Scientist: The target is the transcription elongation factor GreA/GreB N-terminal domain-containing protein from Candidatus Daviesbacteria.

Target sequence: MDKLTQEKLKMWQGKLQKLEDEYKVIMLKRGEAIAMGDLSENAAFQMLDEDAGTYRVRIDEVKSIISKIEKGIK

Starting antibody Fv, numbered sequentially along each chain: VH: QVQLVQSGAEVKKPGSSVKVSCKASGYTFTDDASSWVRQAPGQGLEYLGYIDLEDGTANYNEKFKGRVTITADKSTSTAYMELSSLRSEDTAVYYCARGFPFEDLIIGLYVWGQGTMVTVSS VL: DVVMTQSPLSLPVTLGQPASISCRSSQSLLDSDGDNELNWFQQRPGQSPRRLIYKASNRISGVPDRFSGSGSGTDFTLKISRVEAEDVGVYYCMQSLEALLTFGQGTKLEIK

Folding the sequences together gives this model.
């Protein structure tokens, strides 16, 4: 593996980790909103659920990029 | 949540220029790209190009390269598309969309602005 | 440029019945890792496009499972197993194999 490809892979793995960490926070807050059962928390739940969906798409795209880099290495 | 909010509709005369803004509200990644796509009335989608919001590098569809300029203000997460030497054929809704820049490609287009109608008439 | 050709361009469908949209590319969309770089978008009346399918067959999170994509190389299909009223709109395929992103002409789905 050449050094430039290793650096590129490290960068995208870092982006993935950041997205996954933020996704965990969103899912924790979403779970707290459900557990409270408050009507005002239904609106907060819907916003958090939309954020979770957006993050899942972003995570899937970054995983695809990482796969392309890894396969190109072979 | 990420929302892309574009500037309002514009009516322009032939030969003038238009500049459309696209501001991200909520949280965003600064290493995304802001892509631009247009749609003439009753027609399909046409890709204009993008700007990498992290490093400011722009890439254009050659059809528009001499007339389109895409810029960004990294500190406000706002991208701009300017189209010069307007013609009636440029009448369209102009969309911004976010994706991941990877080499010279855009991966995604996973969130879109509401669109900006630009009407070019004499 | 990669030319994307959709058929049909107009698709009237009875509510609850299946719908099928074809997309053909002027060149193979297989990338170096064997994935087809083909996306499907939906544009409801008066709204911005949204992505439904990526890599020919993968549903975006939140897209109903009545939507499915299939195909490889140059020929691709979007299917809706049971059309609902909310599915009215225009559907576009888009290739993302080449830097110049290109779209099909669109298929307008209407309830008849």
């Amino acid at each position: 593996m050449d050094k430039l490809t290793q650096e590129k892979l490290k960068m995208w793995q870092g982006k993935l980790q950041k997205l996954e960490d933020e996704y965990k926070v969103i899912m924790l807050k979403r779970g707290e909103a459900i557990a409270m059962g408050d009507l005002s928390e239904n609106a907060a739940f819907q916003m958090l659920d939309e954020d979770a969906g957006t993050y899942r798409v972003r995570i899937d795209e970054v995983k695809s990029i990482i796969s392309k880099i890894e396969k190109g290495i072979k | 949540q990420v929302q892309l909010v574009q500037s309002g509709a514009e009516v322009k005369k032939p030969g003038s220029s238009v500049k459309v803004s696209c501001k991200a509200s909520g949280y965003t990644f600064t290493d995304d790209a802001s892509s631009w796509v247009r749609q003439a009335p009753g027609q399909g989608l046409e890709y204009l190009g993008y700007i990498d919001l992290e490093d400011g590098t722009a890439n254009y569809n050659e059809k528009f390269k001499g007339r389109v300029t895409i810029t960004a203000d990294k500190s406000t997460s706002t991208a701009y598309m300017e189209l010069s030497s307007l013609r009636s054929e440029d009448t369209a809704v102009y969309y911004c969309a976010r994706g991941f820049p990877f080499e010279d490609l855009i991966i995604g287009l996973y969130v879109w602005g509401q669109g900006t109608m630009v009407t070019v008439s004499s | 440029d990669v030319v994307m050709t959709q058929s049909p361009l107009s698709l009237p469908v009875t509510l609850g019945q299946p719908a099928s949209i074809s997309c053909r590319s002027s060149q193979s969309l297989l990338d170096s890792d064997g994935d087809n770089e083909l996306n499907w978008f939906q544009q409801r009346p008066g709204q911005s496009p949204r992505r439904l399918i990526y890599k020919a067959s993968n549903r975006i999170s939140g897209v109903p499972d009545r939507f499915s994509g299939s195909g490889s190389g140059t020929d691709f299909t979007l299917k809706i197993s049971r059309v609902e009223a909310e599915d009215v709109g225009v559907y576009y395929c888009m290739q993302s194999l080449e830097a110049l992103l290109t779209f099909g002409q669109g298929t307008k789905l209407e309830i008849k």

Colleague: All structures and binding effects here are computed predictions, not measurements.

Scientist: What does VL S32Q, in CDR-L1, do?

Colleague: It is predicted to leave binding about the same, so the starting design remains the reference. VL Ser32 has no steady target contact, while the longer glutamine reaches target Ile73, apparently too small a gain to matter.

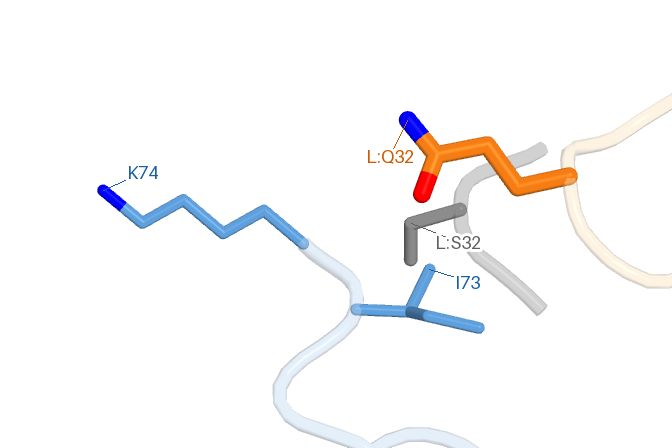
VL S32Q near target Ile73 and Lys74, with the old side chain gray, the new one orange and target residues blue. Dashes in these pictures mark polar contacts in a single prediction; the text follows the consensus of the predictions, so the two can differ.

Scientist: And VL D31W, next door?

Colleague: That is predicted to impair binding and is dropped. VL Asp31 forms a salt bridge with target Lys68, whereas the tryptophan variant cannot be placed reliably. Losing the negative charge, adding a bulky ring, or both could be responsible.

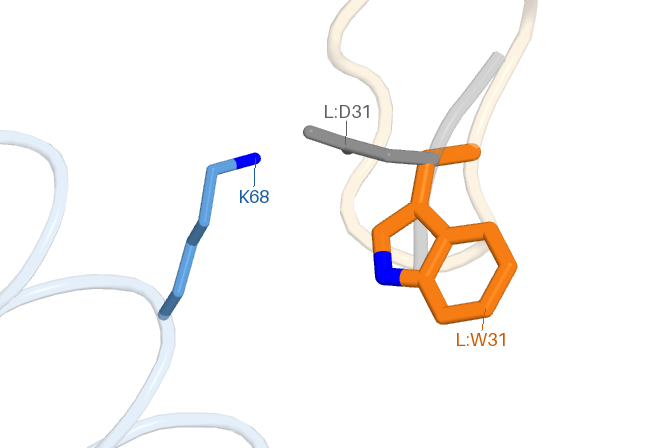
VL D31W laid onto the reference pose, with target Lys68.

Scientist: What about VH I107H, in CDR-H3?

Colleague: The variant is predicted to bind more weakly, so isoleucine stays. VH Ile107 rests against target Glu61 and Ile65. With histidine the pose is uncertain, but a polar ring plausibly suits that partly aliphatic surface less well.

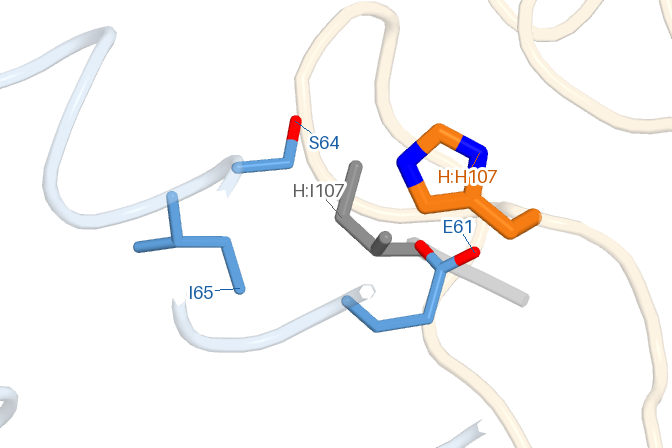
VH I107H laid onto the reference pose, with target Glu61, Ser64 and Ile65.

Scientist: How does VH Y110F, in the same loop, fare?

Colleague: It is predicted to improve binding and becomes the reference. Either ring lies against target Arg58. Elsewhere, VL Asp33 gains packing against target Lys68, while VH Asp32 loses its salt bridge to target Arg58. The tyrosine hydroxyl may be costly to bury, though the contacts give no clear explanation.

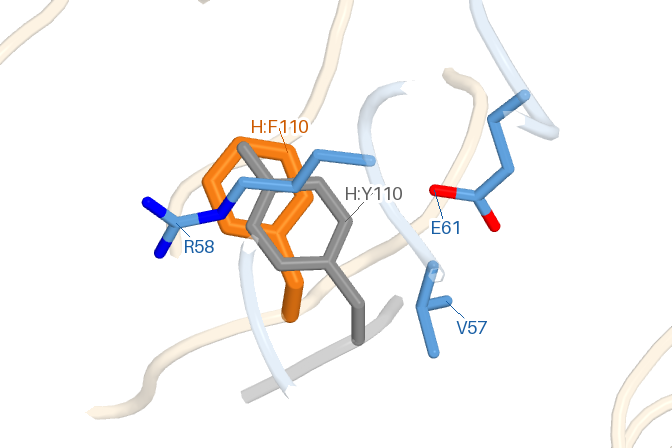
VH Y110F beside target Val57, Arg58 and Glu61.

Scientist: What happens with VH F100M, also in CDR-H3?

Colleague: Predicted binding hardly moves, and the reference stands. VH Phe100 contacts target Trp12, Arg58, Glu61 and Val62; the flexible methionine keeps only Glu61 and Val62. VH Asp32 regains its bridge to target Arg58, but VH Glu103 and Asp104 lose contacts with target Lys74, and VL Asp33 loses its bridge to target Lys68. These shifts may cancel out.

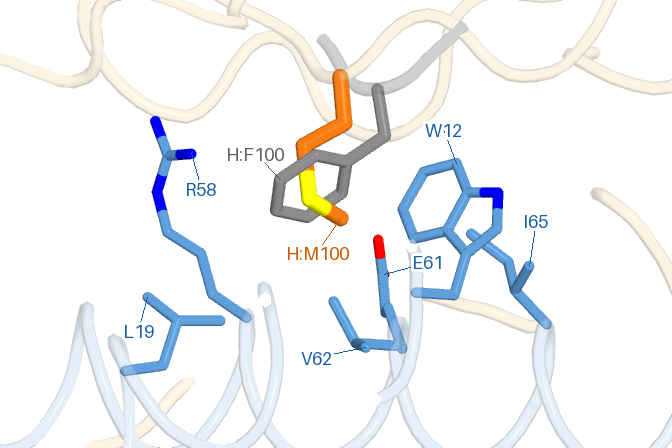
VH F100M among target Trp12, Leu19, Arg58, Glu61, Val62 and Ile65.

Scientist: And VH F100I?

Colleague: This variant is predicted to bind more tightly and is carried forward. Isoleucine gives up target Val62 but keeps Trp12, Arg58 and Glu61. Salt bridges form from VH Asp32 to target Arg58 and from VH Glu54 to target Lys15, although some contacts go, including the VL Tyr54 hydrogen bond to target Asp60. A compact, branched side chain may let neighbouring charges pair up while preserving packing that methionine loses.

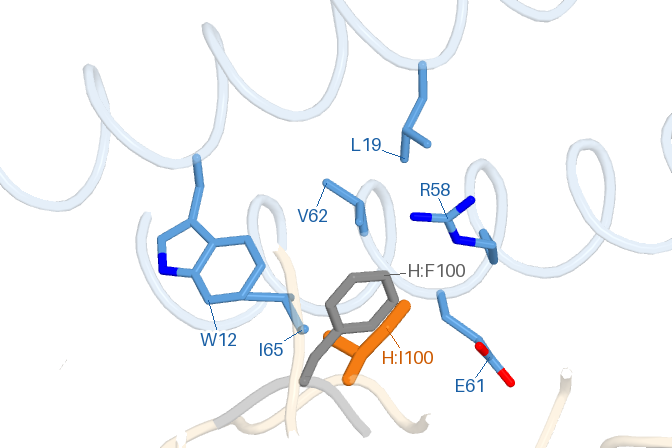
VH F100I among target Trp12, Leu19, Arg58, Glu61, Val62 and Ile65.

Scientist: The next step combines VH I107F/G108K/F110S, all in CDR-H3. What follows?

Colleague: It is predicted to impair binding severely and is discarded. In the reference, VH Ile107 meets target Glu61 and Ile65, VH Gly108 grazes target Glu61, and VH Phe110 covers target Thr54 and Arg58. The variant has no trustworthy pose. Crowding at the first two positions and lost packing at the third are plausible, but cannot be separated.

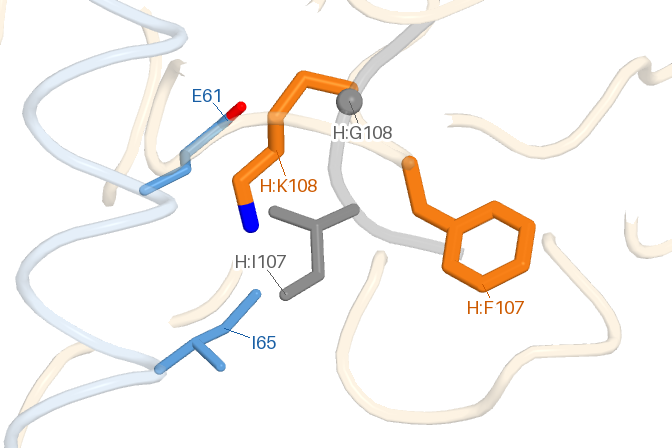
VH I107F/G108K laid onto the reference pose, with target Glu61 and Ile65.

Scientist: What about VH T28E/I100M/F110R, spanning CDR-H1 and CDR-H3?

Colleague: That design is predicted to bind far more weakly, so the reference holds. VH Thr28 only brushes target Lys18, whereas VH Ile100 and Phe110 both lean on target Arg58. The new contacts cannot be modelled with confidence. Arginine might be repelled by target Arg58, and methionine probably forfeits isoleucine's advantage, but the step isolates neither.

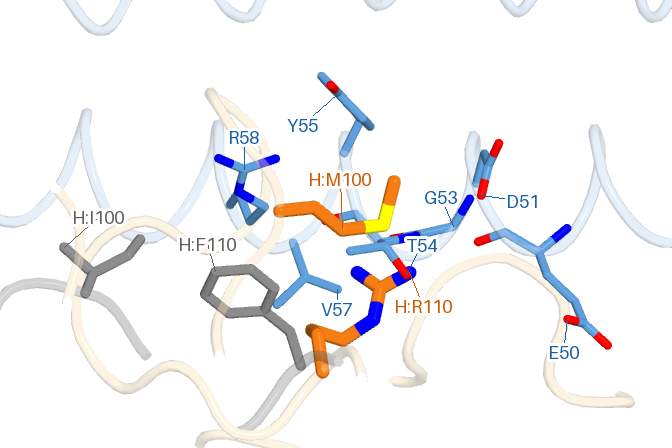
VH I100M/F110R laid onto the reference pose, with target residues including Thr54, Val57 and Arg58.

Scientist: Does VH D31E, in CDR-H1, change anything?

Colleague: Binding is predicted to stay essentially level, and aspartate is retained. Both acids form a salt bridge with target Lys18. The longer glutamate also lies against that lysine, which seems to add little once the charges are paired.

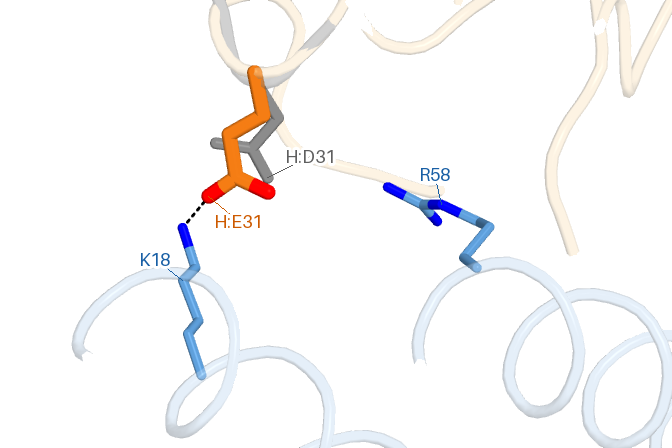
VH D31E with target Lys18 and Arg58.

Scientist: What does VL S32Q do on the current reference?

Colleague: Here it is predicted to improve binding, and it is kept. VL Ser32 already touches target Ile73 in this background. Glutamine keeps that contact, extends to target Lys74 and hydrogen-bonds to its backbone, while VL Tyr54 regains its bond to target Asp60. The same mutation earlier reaches only target Ile73, so the intervening VH changes may position its amide better against this terminal loop.

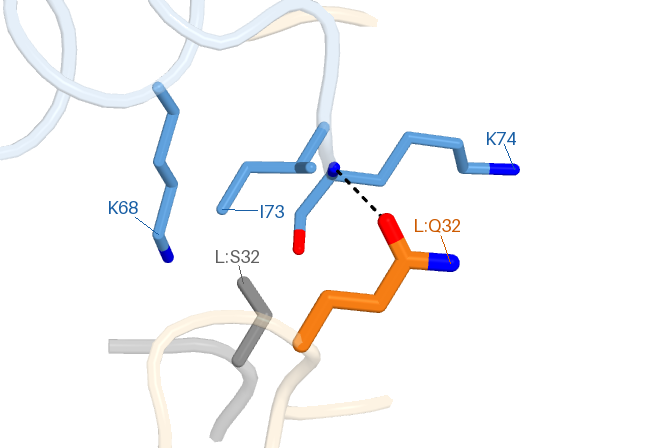
VL S32Q near target Lys68, Ile73 and Lys74.

Scientist: And VH E54I/I107S together with VL D33Y?

Colleague: The combination is predicted to impair binding greatly and is set aside. It removes the acids that pair VH Glu54, in CDR-H2, with target Lys15 and VL Asp33, in CDR-L1, with target Lys71. It also shrinks VH Ile107, which sits against target Glu61 and Ile65. No dependable pose emerges, so lost charge pairing and lost packing are only likely causes.

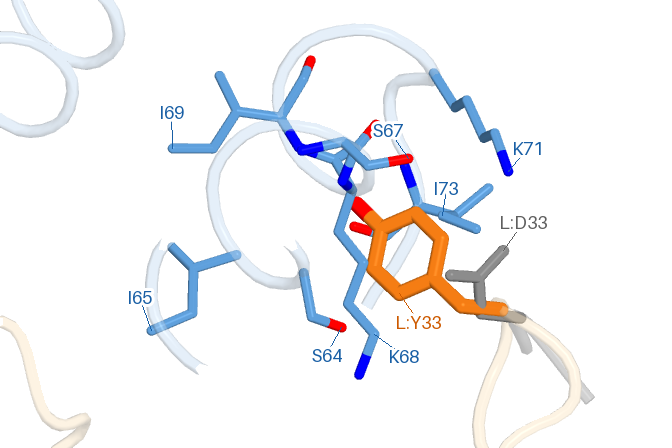
VL D33Y laid onto the reference pose, with target residues including Lys68, Lys71 and Ile73.

Scientist: How about VH P101E/F110L with VL S61T, in CDR-L2?

Colleague: Predicted binding is about unchanged, so none is adopted. VH position 101 skims target Trp12 either way. VH Leu110 keeps target Thr54 and Arg58 and adds Val57, while VL position 61 shifts from target Gly53 to Arg56. Salt bridges to target Lys15 and Lys71 disappear as one to Lys68 forms. A non-aromatic hydrophobe seems tolerable at VH 110, although the other mutations could mask its effect.

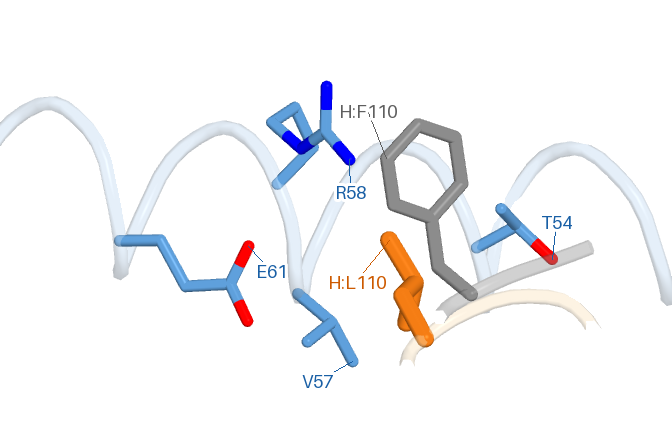
VH F110L beside target Thr54, Val57, Arg58 and Glu61.

Scientist: What comes of VL D35E/A56G/I60V, across CDR-L1 and CDR-L2?

Colleague: This design is predicted to bind more tightly and becomes the reference. VL Asp35 scarcely reaches target Ser64, whereas glutamate hydrogen-bonds to it and forms a salt bridge with target Lys68. VL position 56 has no steady contact before or after, and VL Val60 meets target Val57 as isoleucine does. Meanwhile VL Lys55 loses its bond to target Ser64 and sits near the like charge of target Lys68. Glutamate's extra reach is a reasonable explanation, but it is not tested alone.

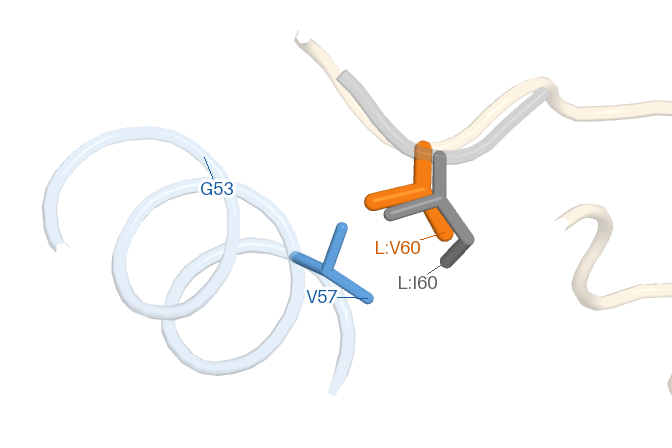
VL I60V with target Gly53 and Val57.

Scientist: What if VH I100F/F110Y and VL Q32S restore those starting residues?

Colleague: The result is predicted to bind much more weakly, so the reversions are rejected. VH Phe100 trades target Glu61 for Val62, and VH Tyr110 keeps target Arg58 but loses Thr54. VL Ser32 gives up packing on target Ile73 and hydrogen bonding to the Lys74 backbone. This supports the earlier mutations as a group, without showing each one's share.

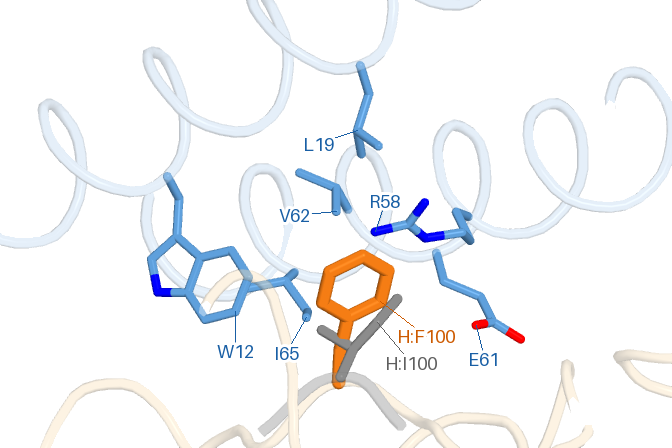
VH I100F among target Trp12, Leu19, Arg58, Glu61, Val62 and Ile65.

Scientist: And VH S34I/P101L with VL D33S?

Colleague: Together they are predicted to improve binding, and all enter the reference. VH position 34, in CDR-H1, makes no steady contact, and VH position 101 only grazes target Trp12, before and after. VL Ser33 stays against target Lys68 but loses Ile73 and the salt bridge to Lys71. Elsewhere, VH Asp31 gains a bridge to target Lys15 and VH Phe102 reaches target Lys74, though VH Arg98 nears the like-charged target Arg58 and VH Gln1 loses a backbone hydrogen bond to target Asp51. The mutated residues' own contacts do not explain the gain; the loops may settle differently.

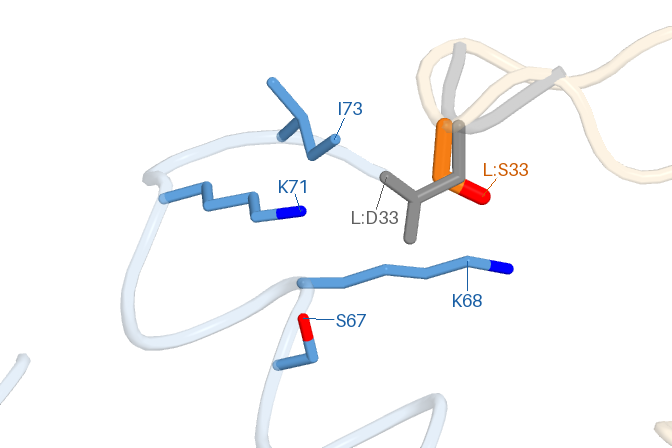
VL D33S near target Ser67, Lys68, Lys71 and Ile73.

Scientist: What does the framework mutation VL Y54H do?

Colleague: It is predicted to impair binding, so tyrosine stays. VL Tyr54 lies across target Val57, Asp60 and Glu61 and hydrogen-bonds to Asp60. Histidine makes only glancing contact with target Glu61, probably because it is too short to span that stretch of helix. VH Gln1 recovers its bond to target Asp51, but VH Phe102, Asp104 and Leu105 lose contacts with target Lys74.

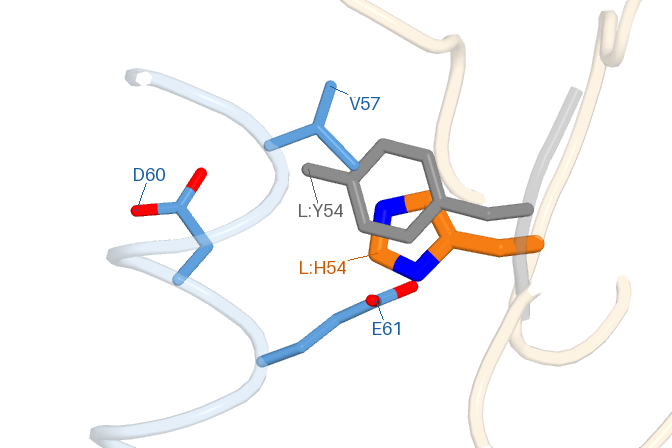
VL Y54H beside target Val57, Asp60 and Glu61.

Scientist: Which design comes out best overall?

Colleague: The one carrying VH S34I/F100I/P101L/Y110F and VL S32Q/D33S/D35E/A56G/I60V. It is predicted to bind far more tightly than the start, with a confidently modelled interface.

Its sequence is: VH: QVQLVQSGAEVKKPGSSVKVSCKASGYTFTDDAISWVRQAPGQGLEYLGYIDLEDGTANYNEKFKGRVTITADKSTSTAYMELSSLRSEDTAVYYCARGILFEDLIIGLFVWGQGTMVTVSS VL: DVVMTQSPLSLPVTLGQPASISCRSSQSLLDQSGENELNWFQQRPGQSPRRLIYKGSNRVSGVPDRFSGSGSGTDFTLKISRVEAEDVGVYYCMQSLEALLTFGQGTKLEIK

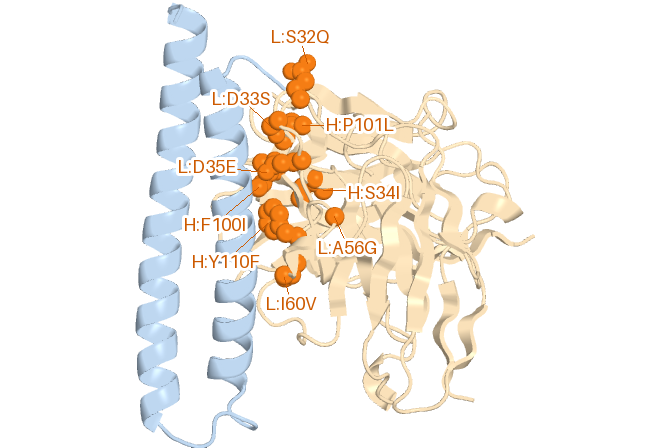
The final complex, with the target pale blue, the binder pale orange and side chains that differ from the start as orange spheres.

Scientist: So what does this target want from a binder?

Colleague: The predictions favor a hydrophobic CDR-H3 against the target's helices. VH Ile100 covers target Trp12, Arg58 and Glu61, and does better than phenylalanine or methionine. VH Phe110 suits target Thr54 and Arg58 better than tyrosine, and VH Ile107 suits its site by target Glu61 better than histidine. VH Phe102 spans target Trp12, Ile65 and Ile69, though it is never varied.

Around that core, the models favor acids facing the target's basic residues: VH Asp31, Asp32 and Glu54 toward target Lys15, Lys18 and Arg58; VH Glu103 and Asp104 toward target Lys8 and Lys74; and VL Asp31 and Glu37 toward target Lys68. Not every acid is needed, as VL Ser33 shows. They also favor hydrogen-bonding side chains with enough reach: VL Gln32 to the target Lys74 backbone, VL Tyr54 to target Asp60 and, less certainly, VL Glu35 to target Ser64.

The predictions argue against tryptophan at VL 31 and histidine at VH 107 or VL 54. Serine or arginine at VH 110 and large size changes at VH 107 also look risky, though they appear only alongside other mutations.